# A nanobody against a Bacteroidales Hpt domain

The target is an Hpt domain-containing protein from a Bacteroidales bacterium.

Target sequence: MNRKFKYVKLSYLKELSEESNDFIAEMINIFIRQVPVYITNMNKYLKDRNYEALNREAHTAKSSAMVFNMEETAEILKEIELTANDNNRNSISALISKAGNELNLACRELTDYLSEITNS

Starting nanobody, numbered sequentially along its chain: QVQLQESGGGLVQAGGSLRLSCAASGSKYGFIIMGWYRQAPGKQREFVAISAGSAAYYAGSVKGRFTISRDNAKNTVYLQMNSLEPEDTAVYYCNVFDDGVHYWGQGTQVTVSA

Every structure and binding effect described here comes from prediction, and none has been measured.

## Contacts from the three loops

The first mutant carries A55D in CDR2, and its predicted affinity holds steady. Binder Ala55 rests against target Ile30, whereas aspartate forms a salt bridge with target Arg33. The charge pair may only repay the cost of drawing both groups out of water. The starting design remains the incumbent, the best so far.

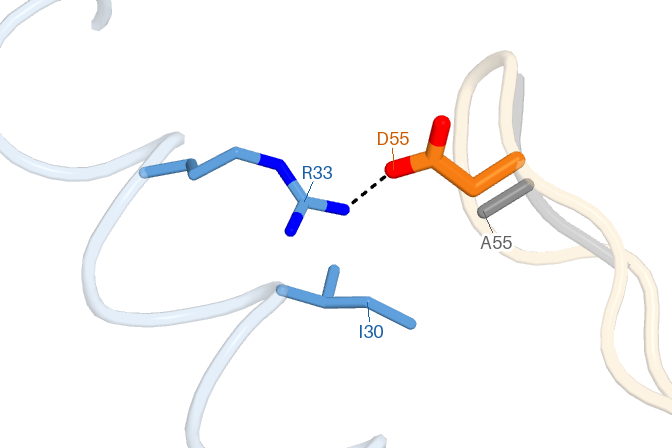
A55D near target Ile30 and Arg33, with the old side chain gray, the new one orange and target residues blue. The close-ups each come from a single predicted structure, whose polar contacts are dashed; the discussion ignores those that don't recur across predictions.

With H102T introduced in CDR3, predicted affinity rises. Binder His102 lies against target Leu16; the smaller threonine instead hydrogen-bonds to target Tyr12. Framework Tyr37 of the binder also gains a hydrogen bond to the Leu16 backbone, so removing the ring may let the surfaces settle together. This mutant becomes the incumbent.

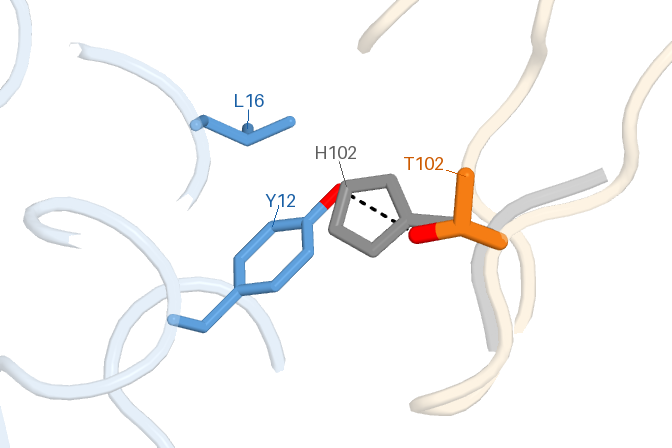
H102T with target Tyr12 and Leu16.

Given Y29H in CDR1, the model expects weaker binding. Binder Tyr29 spans target Asn55, Arg56 and His59, but histidine misses Asn55. Its smaller ring probably covers too little of this surface, and tyrosine stays.

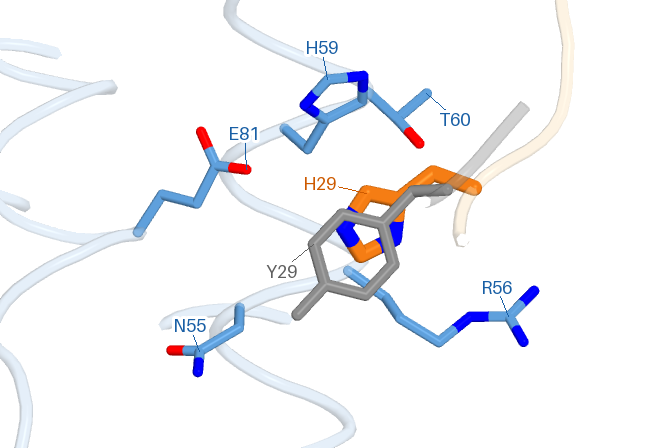
Y29H with target Asn55, Arg56, His59, Thr60 and Glu81.

The predicted grip of A55D, now alongside Thr102, neither tightens nor loosens. Here binder Ala55 only grazes target Glu26 and Ile30, while aspartate leans on Ile30 and again pairs with target Arg33. An added salt bridge need not bring a net gain, and the edit is left behind.

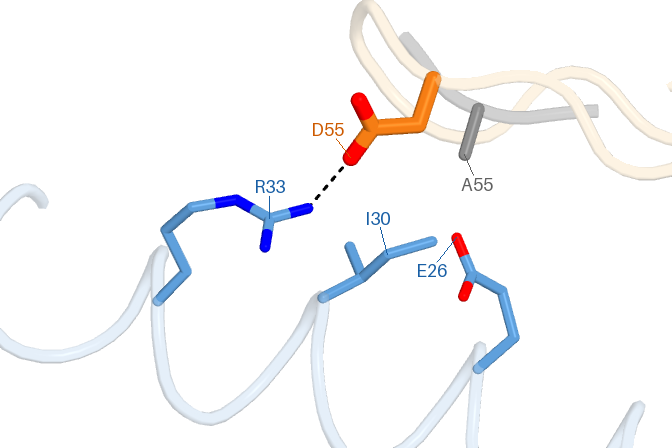
A55D with target Glu26, Ile30 and Arg33.

## CDR2 and CDR1 against the target helices

The edit Y57I modifies CDR2, and computed affinity rises. Binder Tyr57 hydrogen-bonds to target Ser20 and touches Phe23. Isoleucine gives up those contacts to nestle against target Glu26, Met27 and Ile30, while binder Phe47 gains contact with Phe23. A branched, nonpolar side chain seems to fit this largely greasy helix face better. Ile57 joins the incumbent.

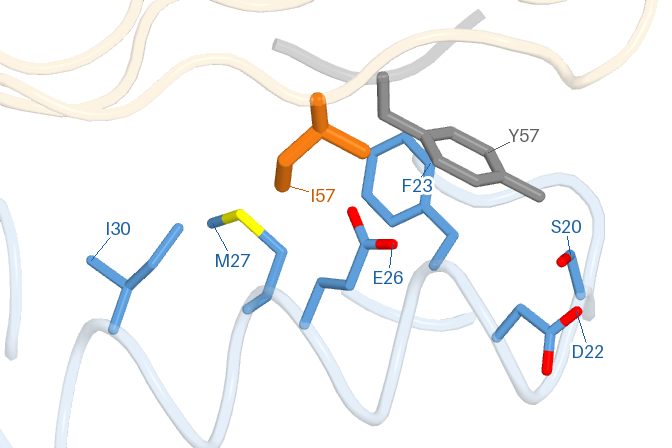
Y57I with target Ser20, Asp22, Phe23, Glu26, Met27 and Ile30.

With I57Y and T102N introduced together, predicted affinity falls. The restored tyrosine meets target Phe23 and Glu26 but loses Met27 and Ile30. Binder Asn102 keeps the hydrogen bond to target Tyr12, although binder Tyr37 loses its bond to target Leu16. The previous mutant suggests that the reversion is costly; asparagine's own effect is not isolated. Neither edit is kept.

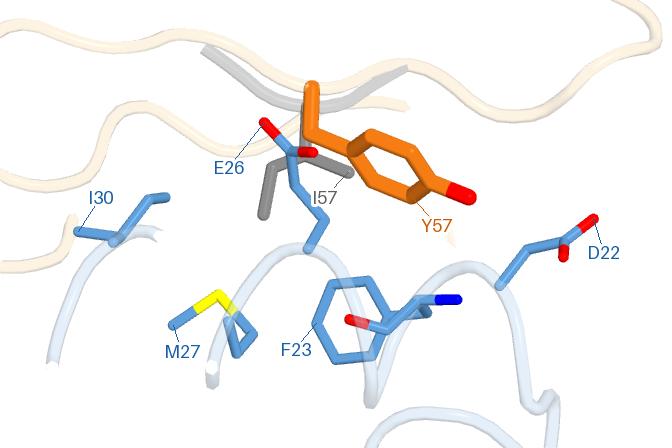
I57Y with target Asp22, Phe23, Glu26, Met27 and Ile30.

Given G30L in CDR1, binding is expected to weaken. Binder Gly30 brushes target His59, and leucine finds no lasting partner. Neighboring Tyr29 trades its packing against target Asn55 and Glu81 for a hydrogen bond to Glu81, and new CDR3 contacts do not rescue the mutant. The loop may need glycine's backbone freedom, and Gly30 stays.

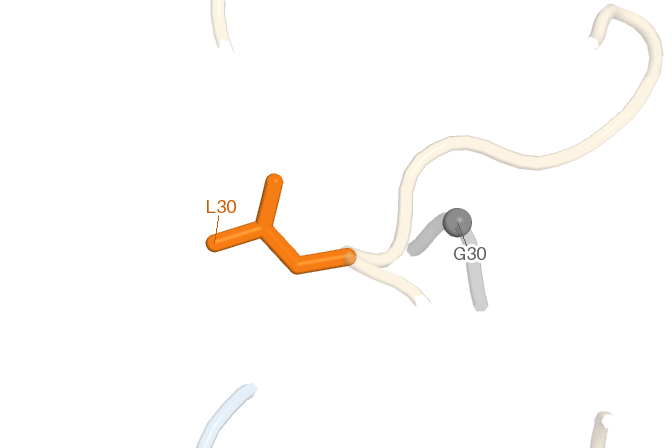
G30L, with no target residue close enough to be drawn.

The modelled grip of the I50F mutant loosens. Both side chains at this CDR2 position touch target Leu16 and Phe23, so the contacts do not explain the loss. The rigid ring may simply be too bulky. The incumbent keeps isoleucine.

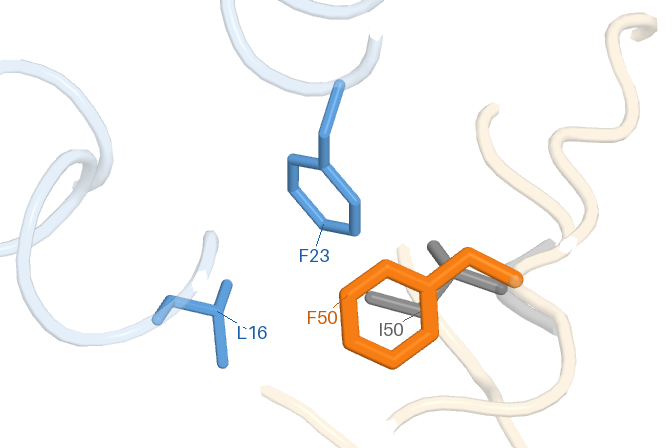
I50F with target Leu16 and Phe23.

Y29H is next applied to the Ile57 incumbent, and predicted affinity again falls. Binder Tyr29 now reaches target Glu81 as well as Asn55, Arg56 and His59, while histidine holds only Arg56 and His59. Binder Ile57 also slips off target Ile30. The same result in two backgrounds strengthens the case for keeping the longer side chain.

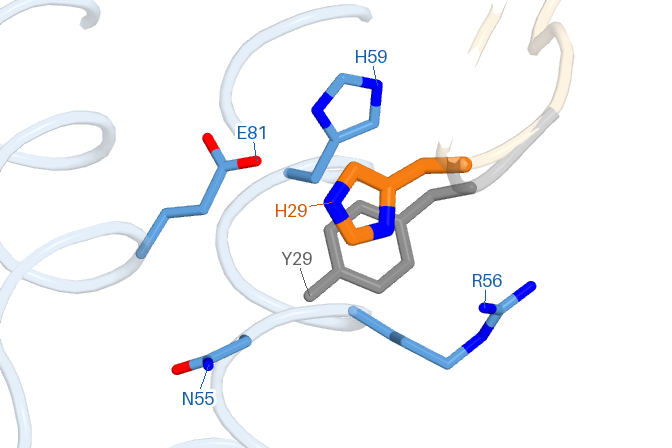
Y29H with target Asn55, Arg56, His59 and Glu81.

With I57G introduced, computed affinity drops. Glycine abandons target Glu26, Met27 and Ile30 and only skims Phe23. Farther away, binder Tyr29 leaves target Glu81, and binder Tyr37 loses its bond to target Leu16. Isoleucine's advantage therefore appears to come from the surface it fills, beyond merely being smaller than tyrosine, and it stays.

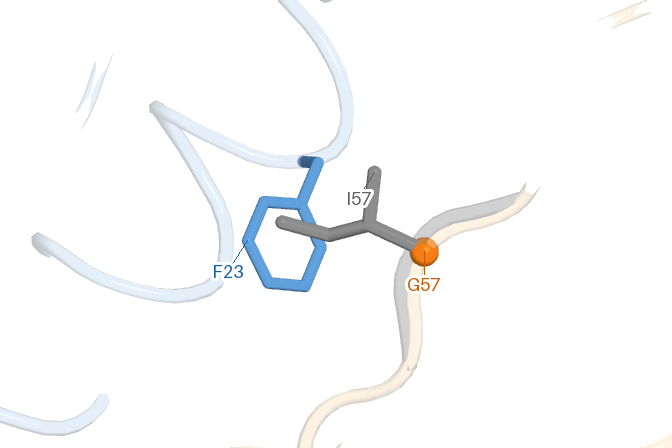
I57G near target Phe23, with the old binder laid onto the new pose.

## CDR3 beside target Lys62 and Met66

Given D99T, the model expects essentially unaltered binding. Binder Asp99 forms a salt bridge with target Lys62, while threonine makes only glancing contact with Lys62, Ser63 and Met66. Binder Tyr29 also loses target Glu81. The charge pair apparently contributes little on balance, but with nothing gained the incumbent stands.

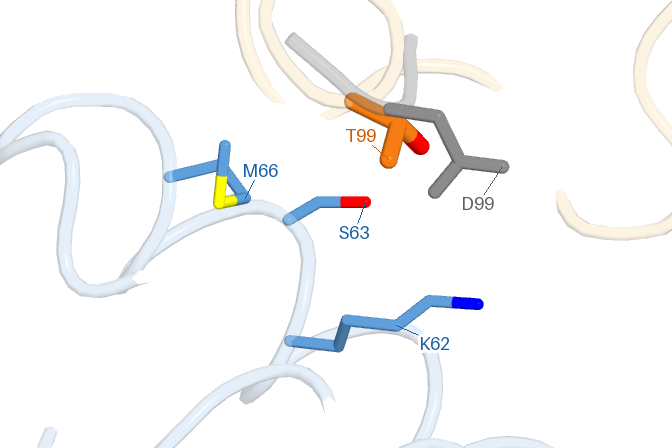
D99T with target Lys62, Ser63 and Met66.

The predicted grip of the G100R mutant is likewise about the same. Binder Gly100 hardly reaches target Met66, and arginine lies against it. Elsewhere, binder Ile33 gains target Val67, and binder Ile57 swaps target Ile30 for Phe23. Restraining a long, flexible side chain may cancel the benefit of the added contact. Glycine is retained.

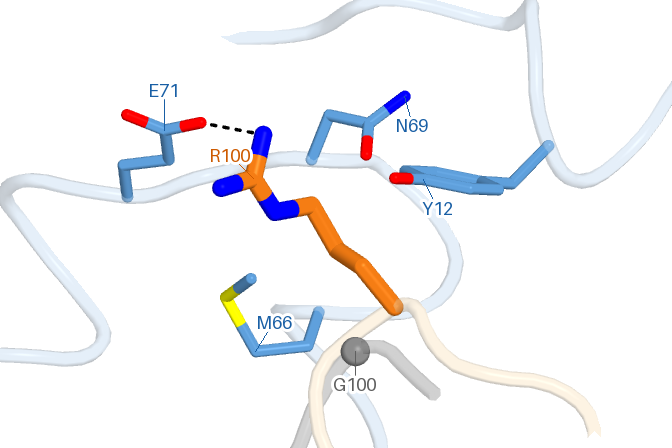
G100R with target Tyr12, Met66, Asn69 and Glu71.

## CDR1 from target Asn55 to Val67

The edit Y29F removes a hydroxyl, and predicted affinity falls. Phenylalanine still covers target Asn55, Arg56 and His59 but does not reach Glu81, and binder Ile57 loses target Ile30. A ring alone seems insufficient, with tyrosine's polar tip perhaps suiting these polar surroundings. Tyr29 stays.

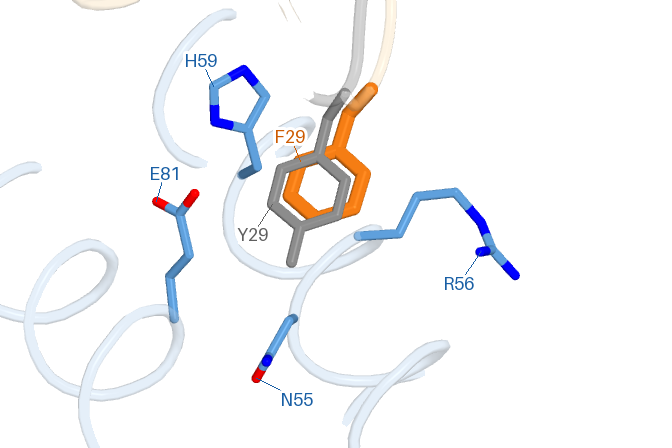
Y29F with target Asn55, Arg56, His59 and Glu81.

With Y29W and I57K introduced together, computed affinity declines. Tryptophan touches only target Arg56 and His59. Lysine leaves target Glu26, Met27 and Ile30, scarcely meeting Ser20 and Phe23. The binder's framework also loses the Tyr37 bond to target Leu16 and the Phe47 contact with target Phe23. This mutant alone cannot apportion the loss, and both edits are dropped.

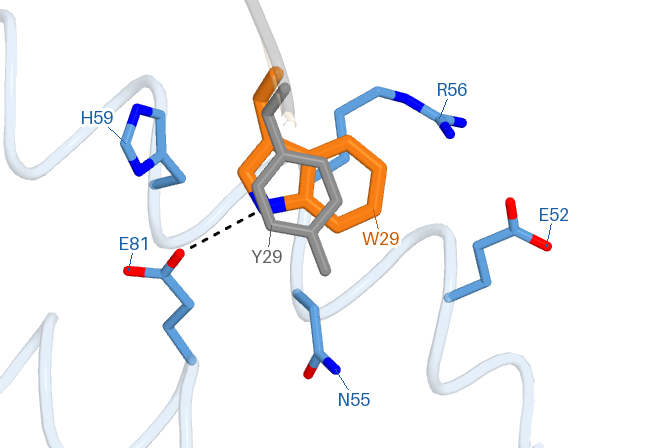
Y29W with target Glu52, Asn55, Arg56, His59 and Glu81.

Given Y29W alone, expected binding is about unchanged. Tryptophan now covers target Glu52, Asn55, Arg56 and His59 and hydrogen-bonds to Glu81. Like tyrosine, it combines a long aromatic side chain with a hydrogen-bond donor, which may be why it succeeds as a substitute where histidine and phenylalanine fall short. The result also points to Lys57 as the likely liability in the preceding pair. The incumbent keeps Tyr29.

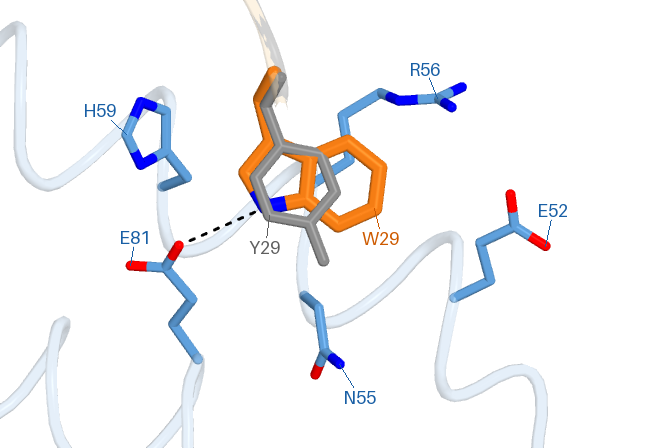
Y29W with target Glu52, Asn55, Arg56, His59 and Glu81.

The predicted grip of the mutant combining I32Y in CDR1 with D99E in CDR3 tightens. Binder Ile32 touches only target Ser63, whereas tyrosine stretches across Thr60, Ser63, Ser64 and Val67 and hydrogen-bonds to Gln34. Binder Glu99 preserves the salt bridge with target Lys62, and binder Ile33 gains target Val67. The larger change in contacts is at position 32, but neither edit is tested alone. Both enter the incumbent.

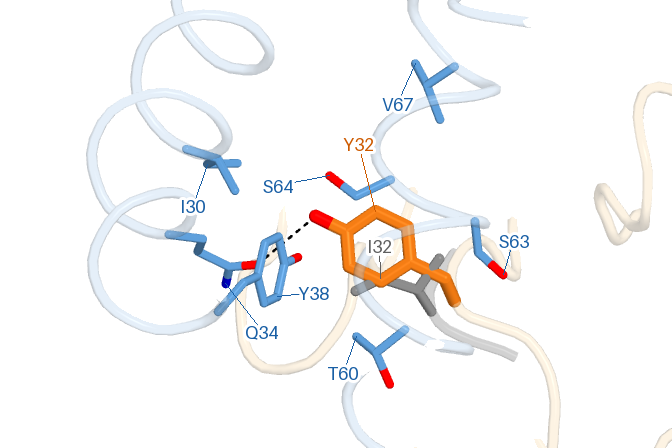
I32Y with target Ile30, Gln34, Tyr38, Thr60, Ser63, Ser64 and Val67.

The edit Y32Q replaces that new ring, and modelled affinity falls. Glutamine loses the hydrogen bond to target Gln34 and the contact with Val67, only brushing Tyr38, Thr60, Ser63 and Ser64. Polarity alone does not seem enough: a flat ring can lie across these small side chains while holding its hydroxyl out to Gln34. Tyr32 stays.

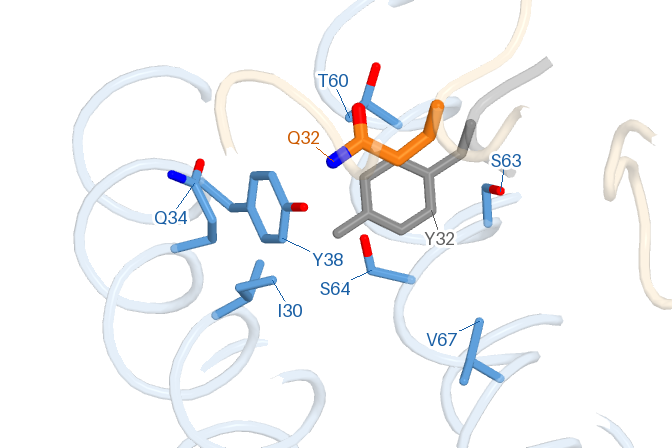
Y32Q with target Ile30, Gln34, Tyr38, Thr60, Ser63, Ser64 and Val67.

With I33L introduced, predicted affinity rises. Both isomers rest against target Val67, but the backbone of binder Gly30 now hydrogen-bonds to target His59. Moving the side chain's branch one carbon outward may let CDR1 settle into a better position. Leu33 is carried forward.

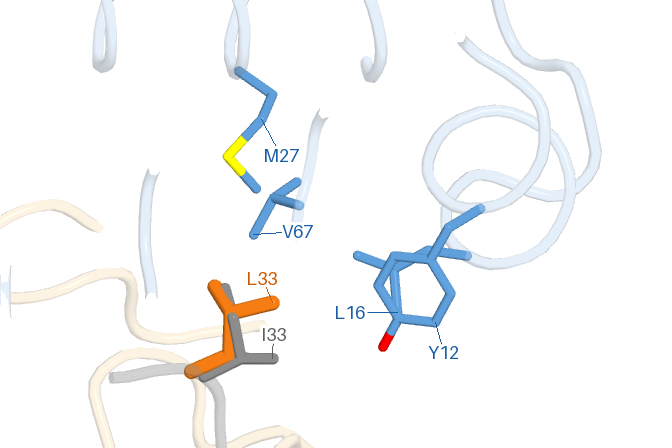
I33L with target Tyr12, Leu16, Met27 and Val67.

## The assembled interface

The best design overall carries I32Y, I33L, Y57I, D99E and H102T. It is predicted to bind far better than the starting nanobody, and its interface is modelled with confidence.

Final sequence: QVQLQESGGGLVQAGGSLRLSCAASGSKYGFYLMGWYRQAPGKQREFVAISAGSAAIYAGSVKGRFTISRDNAKNTVYLQMNSLEPEDTAVYYCNVFDEGVTYWGQGTQVTVSA

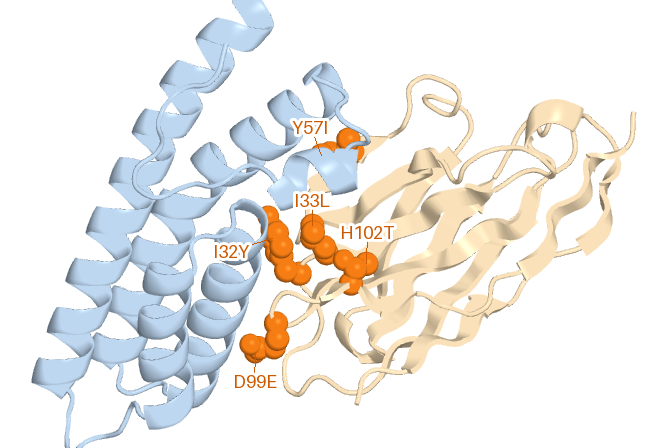
The whole final complex, with the target pale blue, the binder pale orange and side chains that differ from the start as orange spheres.

The predictions favor closely fitted nonpolar side chains against target Leu16, Phe23, Met27, Ile30 and Val67. In the binder, that means isoleucine at 50 and 57 and leucine at 33. Binder Phe47, Ala52 and Phe97 also contact this surface, though they are never varied.

Along the more polar surface, the predictions favor aromatic side chains that can donate a hydrogen bond. Binder position 29 takes tyrosine or tryptophan across target Asn55, Arg56 and His59, and position 32 takes tyrosine reaching target Gln34. Threonine at binder position 102 suits target Tyr12, and glycine at 30 lets the backbone approach target His59.

Charge appears to matter less: the salt bridges tested at binder positions 55 and 99 make little predicted difference, nor does arginine at 100. The predictions argue against histidine or phenylalanine at 29, leucine at 30, glutamine at 32, phenylalanine at 50, and tyrosine, glycine or probably lysine at 57.